The target is a metal-binding protein from Methanococcales.

Target sequence: MNKEQLMELHQFFVHVYRELVPEDYTCPYLELYKKLDVKPHHIHRLKTEQSAAIFLLSACIASYIADNDDMIPKSLSVKLLENALRYLNSRSKNFNDIEKYMELIEKIKDKKRKDRRLEQHHP

Starting nanobody sequence: QVQLVESGGGLVQPGGSLRLSCAASGFSLKNYRMTWVRQAPGKGPEWIADIFLDVPVIRDDSTKGRFTISRDNAKNTLYLQMTSLKPEDTALYYCTAFLVGNNLDAPIKEYRGPGTQVTVSS

Co-folded model of the target and the binder:
Amino acid sequence: MNKEQLMELHQFFVHVYRELVPEDYTCPYLELYKKLDVKPHHIHRLKTEQSAAIFLLSACIASYIADNDDMIPKSLSVKLLENALRYLNSRSKNFNDIEKYMELIEKIKDKKRKDRRLEQHHP
Amino acid sequence: QVQLVESGGGLVQPGGSLRLSCAASGFSLKNYRMTWVRQAPGKGPEWIADIFLDVPVIRDDSTKGRFTISRDNAKNTLYLQMTSLKPEDTALYYCTAFLVGNNLDAPIKEYRGPGTQVTVSS
Repeated sequence: MNKEQLMELHQFFVHVYRELVPEDYTCPYLELYKKLDVKPHHIHRLKTEQSAAIFLLSACIASYIADNDDMIPKSLSVKLLENALRYLNSRSKNFNDIEKYMELIEKIKDKKRKDRRLEQHHP
Repeated sequence: QVQLVESGGGLVQPGGSLRLSCAASGFSLKNYRMTWVRQAPGKGPEWIADIFLDVPVIRDDSTKGRFTISRDNAKNTLYLQMTSLKPEDTALYYCTAFLVGNNLDAPIKEYRGPGTQVTVSS
């Protein structure tokens, strides 16, 4: 996908977020999206940064849907976050501490697995 | 008004323990990522720990196993439990909060307390 197509897709997800996610919903992935600070029209940002922004915003949308609907698995947000972080490396200006975020992701994944096991084993 | 106020610092001997508190007002700290940072004279700030989605992370290897971050959502207070303190732990300790609303166009609001001094000396 070329950069112009990524920028258009990013703009689409911004519209989906604004229409779907209510003002009172707290989404922790939104902090990472804002820290990355890549807007759909930032033509000077890298394709990998545009891709990471799309995955971070998608993680927030997926978190909302999973909290309100059983059609999307609760683990999807963590997968989308993991993919976003793989597009970001130690040279990304706004994510200088990638290794520190990877540790956090692994702990969140482990907590989500434990919570899923508890739900399956309790009637 | 958003405010963060640290307390619990002081003078302690090597090997001692301290529990720092960061009292938050004007927002509910359970909703946001909270951090502890320290800064010693002549050094840059050190990101020690954060807590996110009720998952604590110790960021600094030298404090791993000795420091624990936690929070009490009912008291709207963040804690840093420090044990086995060393002279190298002497610094100003402060908490930060990253307030993030759902408005994509609004910036992250970063808040920082004035800090509490920890001095570890024989």

All structures and binding effects described here were computed, and none was measured.

## Round 1: N102R

Binder N102 in CDR3 (numbered sequentially along the chain) lay against target E23 and hydrogen-bonded to Y17 and the backbone of P22 and E23. Introducing N102R raised the predicted affinity, and the variant became the template, the best design so far and the base for further changes.

Arginine kept the Y17 bond, lay along target Y17, R18 and V21 to E23, and bonded to the backbone of R18 and V21. Its reach and hydrogen-bond donors probably suited this junction of helix and loop.

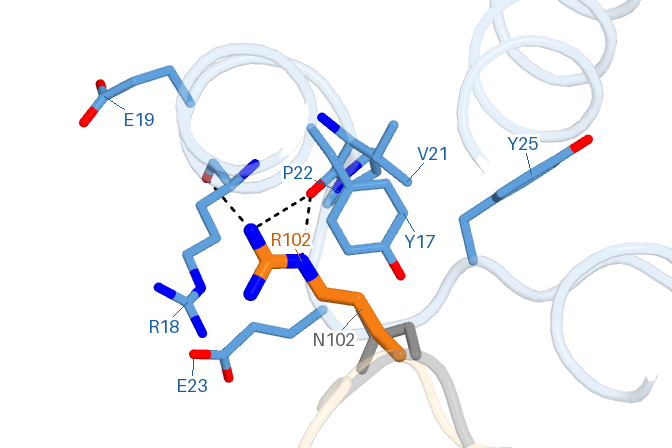
N102R beside target Y17, R18 and V21, with the old side chain gray, the new one orange and target residues blue. Dashes in these pictures mark polar contacts in a single prediction; the text goes by what most predictions agree on, which may be fewer bonds.

## Round 2: V55M+P56Q+L104E

In CDR2, V55 rested on target L104, K107 and I108, and P56 grazed K107. The binder's own L104 sat against target V14, Y17 and Y33. With V55M+P56Q+L104E in place, the binder was predicted to fall far short of the template.

No reliable bound structure emerged. Placing a charge in a hydrophobic patch was a likely cause, though L104E was not tested alone.

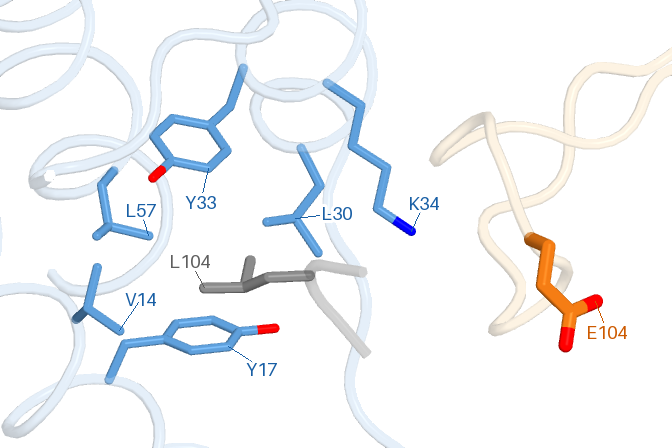
L104E overlaid on the template's pose, near target V14, Y17 and Y33.

## Round 3: F52S

F52 in CDR2 contacted target P28, L32, Y101 and L104. For the F52S variant, expected binding was weaker than the template's.

Serine only brushed target P28 and L104. Binder W47 gained contact with target K100, apparently too little to replace the lost hydrophobic surface.

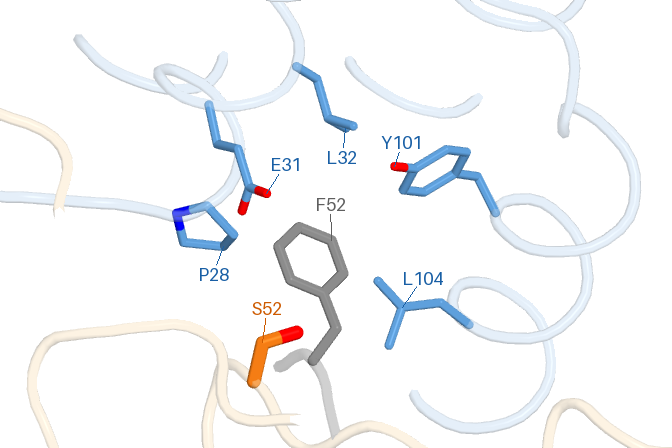
F52S among target P28, L32, Y101 and L104.

## Round 4: R102M

R102M replaced the arginine that ran from target Y17 to E23 and bonded to the backbone there. With this change, the binder was modelled as binding far worse than the template.

It could not be placed on the target with confidence. Methionine is long but has no side-chain hydrogen-bond donor, suggesting that length alone was insufficient.

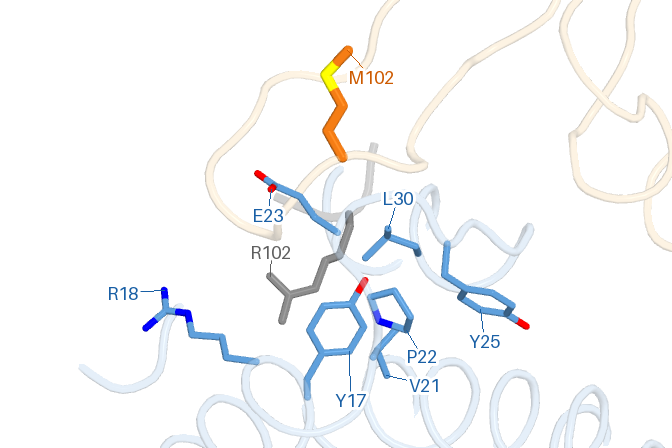
R102M near target Y17, R18, V21 and E23.

## Round 5: N31R+F52P

N31 in CDR1 lightly touched target T26, C27 and P28, while F52 covered target P28, L32, Y101 and L104. With N31R+F52P, the predicted grip was weaker than the template's.

The binding pose was uncertain. Proline may have cost packing or distorted CDR2, but its effect could not be separated from the arginine's.

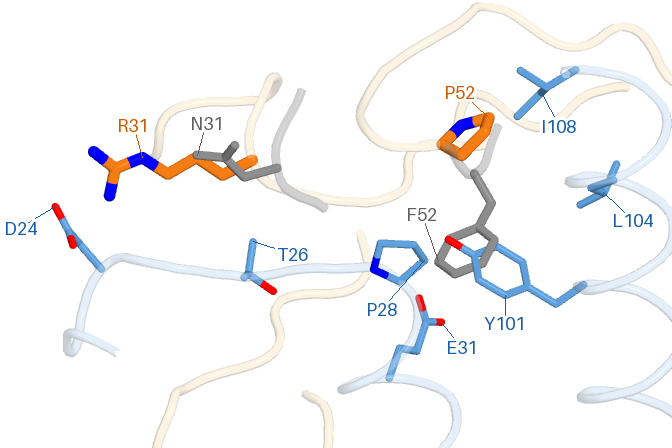
N31R+F52P near target T26, P28, Y101 and L104.

## Round 6: R102D

R102D put an acid where arginine bonded to the backbone of target R18 and V21. Computed affinity afterward stood far below the template's.

No dependable complex was obtained. Aspartate cannot donate side-chain hydrogen bonds and may have been repelled by target E23 and D24.

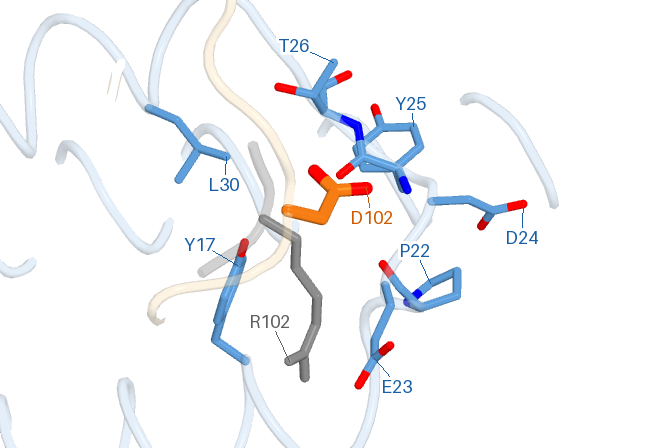
R102D overlaid on the template's pose, near target Y17, E23 and D24.

## Round 7: V57L+G101T

Binder V57 touched target L104, and G101 bonded through its backbone to target K34. Introducing V57L+G101T raised the predicted affinity, and both changes entered the template.

L57 now met target K100 and E103, T101 kept the K34 bond, and binder N31 settled against target T26. Leucine's extra reach may have helped, but neither change was isolated.

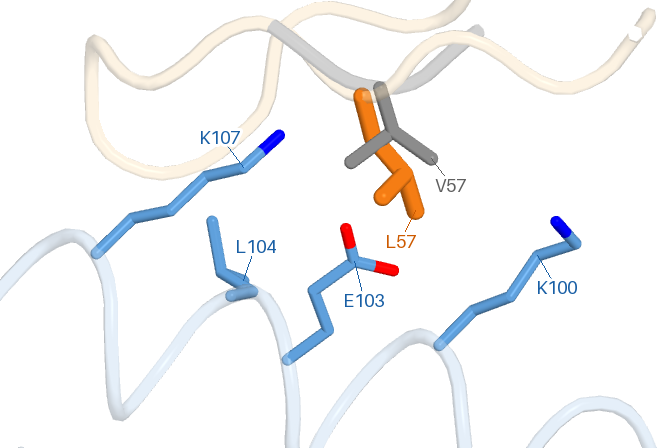
V57L beside target K100, E103 and L104.

## Round 8: R33K

R33 in CDR1 lay against target E31 and formed a salt bridge with it, close to the like charge of target K35. With R33K in place, the binder was predicted to underperform the template by a wide margin.

The variant had no well-defined pose. Since lysine kept the charge, arginine's longer reach and flat, hydrogen-bonding head probably mattered.

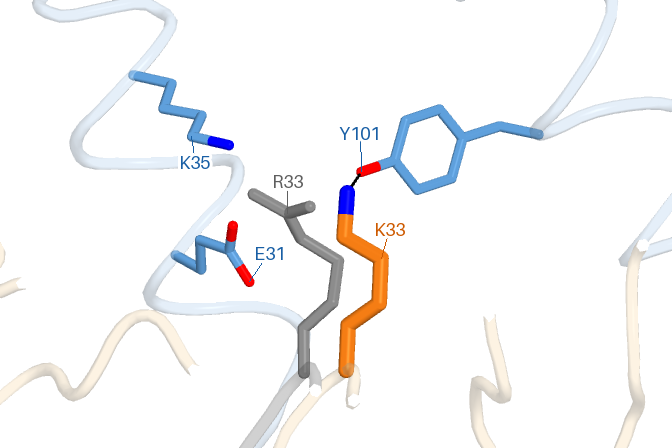
R33K near target E31, K35 and Y101.

## Round 9: R59Y

In this template, R59 of CDR2 formed a salt bridge with target D97. For R59Y, expected binding was on par with the template's, and arginine was retained.

Tyrosine leaned on target K100 and hydrogen-bonded to it, while binder L53 lost contact with target I108. The gains and losses seemed to cancel.

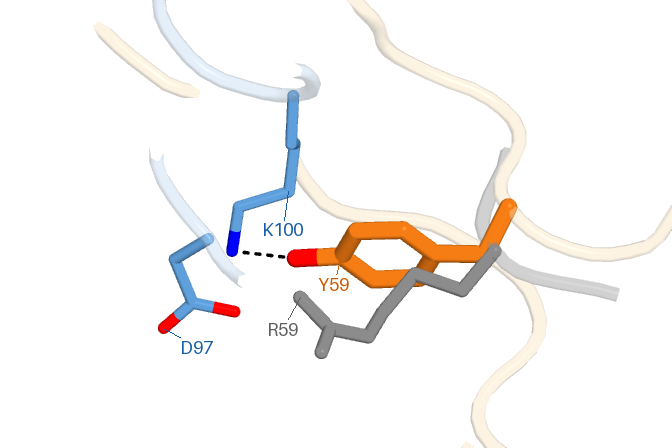
R59Y beside target D97 and K100.

## Round 10: F52L

Binder F52 still sat against target P28, L32, Y101 and L104. With F52L, the binder was modelled as binding better and became the template.

Leucine contacted target L104 and I108. Binder R33 gained target Y101 and L104, and W47 gained K100, although binder L53, V55 and L57 gave up some packing. A smaller hydrophobic side chain may have let its neighbors seat better.

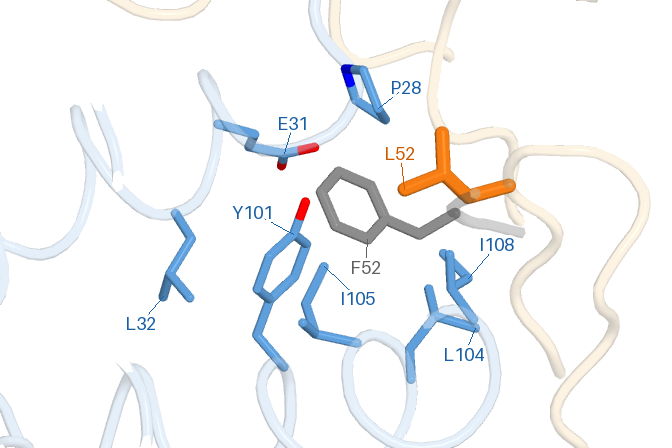
F52L among target P28, Y101, L104 and I108.

## Round 11: V100R+T101H

In CDR3, V100 nestled against target L30, E31 and K34, and the T101 backbone bonded to K34. With V100R+T101H, the predicted grip was far weaker than the template's.

No trustworthy pose resulted. Bulk and positive charge near target K34 were plausible problems, and either change could have been responsible.

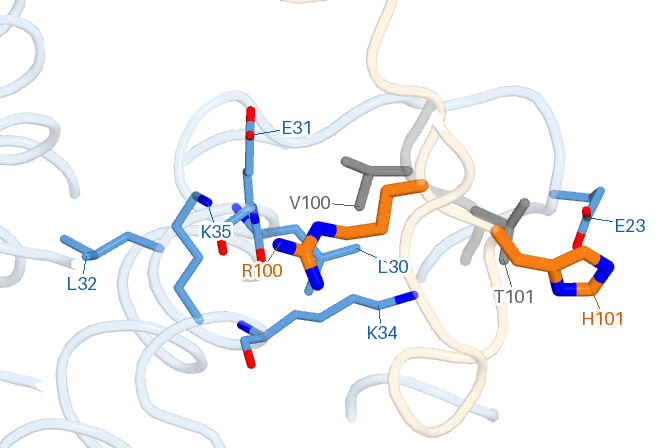
V100R+T101H overlaid on the template's pose, near target L30, E31 and K34.

## Round 12: N31K+R102N+N103D

Binder N31 touched target T26, R102 lay along target Y17, R18 and V21 to E23, and the N103 backbone bonded to target K34. Computed affinity after N31K+R102N+N103D stood above the template's, and all three changes were carried forward.

K31 bonded to the backbone of target D24. The restored N102 bonded to target Y17 and the backbone of P22 and Y25. D103 kept the K34 bond, perhaps adding favorable charge. The joint gain did not show that asparagine itself beat arginine.

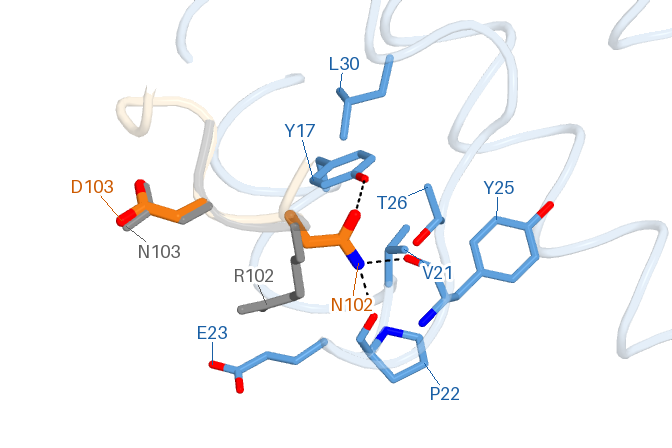
R102N+N103D near target Y17, P22, E23 and Y25.

## Round 13: Y32Q

Y32 in CDR1 rested on target T26. Introducing Y32Q sharply lowered the predicted affinity relative to the template.

Glutamine made no consistent contact, and binder N102 traded its bond to the target Y25 backbone for one to V21. These small shifts did not fully explain so large a loss.

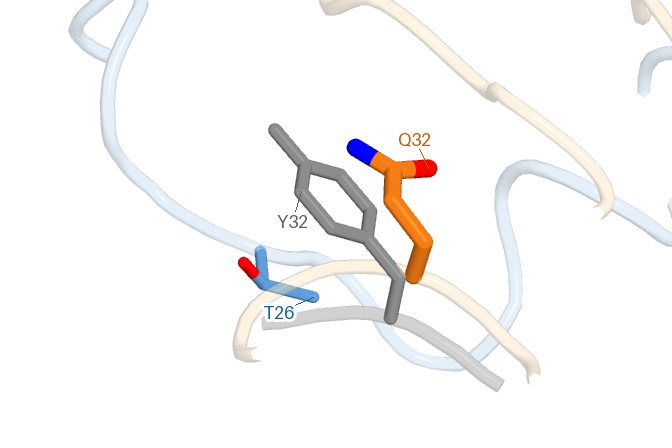
Y32Q beside target T26.

## Round 14: L57I+R59N+D105L

Binder L57 contacted target E103, L104 and K107. R59 now bonded to the target K100 backbone and paired with E103, while D105 formed salt bridges with target R18 and K39. With L57I+R59N+D105L in place, the binder was predicted to trail the template badly.

I57 kept most of the packing, but N59 only grazed target K100, and L105 only grazed R18. Losing the salt bridges probably outweighed a new one between binder D50 and target K100, though no single change could be blamed.

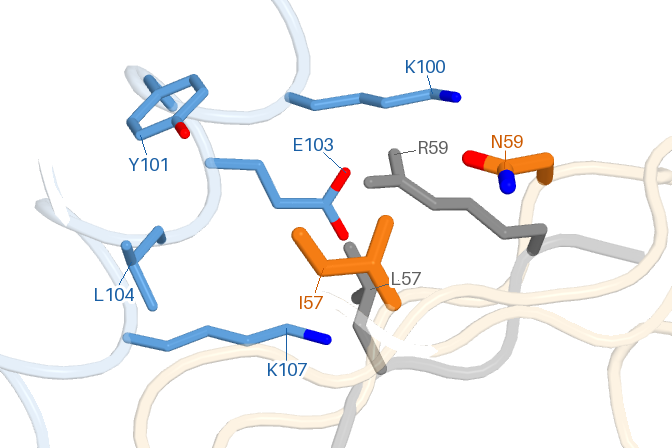
L57I+R59N near target K100, E103, L104 and K107.

## Round 15: L52Y

Binder L52 lay against target L104 and I108. For L52Y, expected binding was weaker than the template's.

Tyrosine kept only the I108 contact, and binder Y32 lost target T26. The larger ring with its polar tip probably fitted less well.

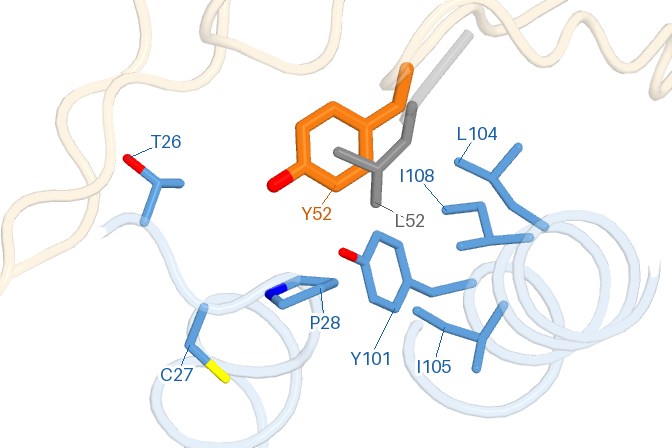
L52Y among target T26, P28, L104 and I108.

## Round 16: D103P

Binder D103 hydrogen-bonded through its backbone to target K34. With D103P, the binder was modelled as binding far worse than the template.

Its position on the target was unresolved. Proline restricts the backbone and lacks an amide hydrogen, so it may have disrupted the shape of CDR3.

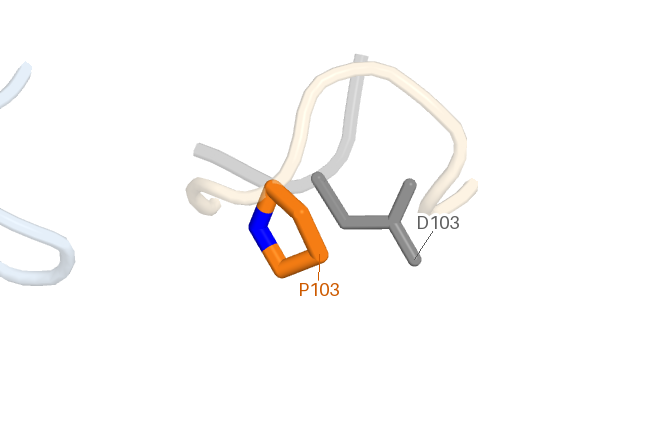
D103P, with no target residue close enough to be drawn.

## Overall result and design guidance

The best design was the round 12 variant, predicted to bind far better than the start. It differed by N31K+F52L+V57L+G101T+N103D.

Final sequence: QVQLVESGGGLVQPGGSLRLSCAASGFSLKKYRMTWVRQAPGKGPEWIADILLDVPLIRDDSTKGRFTISRDNAKNTLYLQMTSLKPEDTALYYCTAFLVTNDLDAPIKEYRGPGTQVTVSS

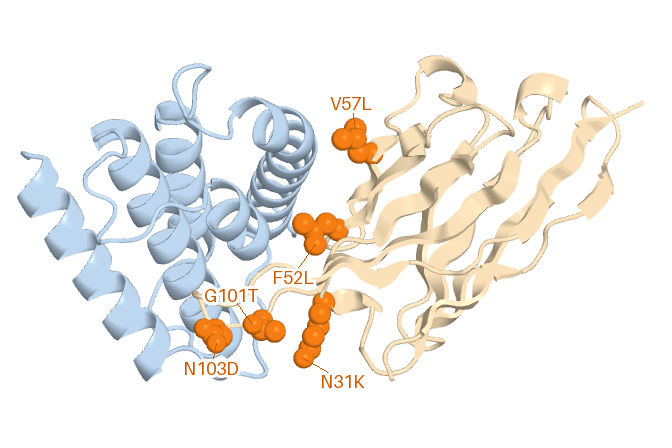
The final complex, with the target pale blue, the binder pale orange and side chains that differ from the start as orange spheres.

In CDR3, the predictions favored hydrophobic V100 against target L30, E31 and K34, and binder L104 against target V14, Y17, Y33 and L57. They also favored acidic D105 facing target R18 and K39, although these three positions were changed only alongside others. Binder position 102 preferred a hydrogen-bond donor, asparagine or arginine, in a loop whose backbone bonded to target K34.

In CDR1 and CDR2, they favored aromatic Y32 on target T26, R33 paired with target E31, and a medium-sized hydrophobic residue at 52 against target L104 and I108. Binder L53, V55 and L57 extended the packing along that helix, and position 59 accepted arginine or tyrosine.

The predictions argued against glutamine at binder position 32, lysine at 33, serine or tyrosine at 52, methionine or aspartate at 102, and proline at 103. Less certainly, they also argued against a charge at 100 or 104.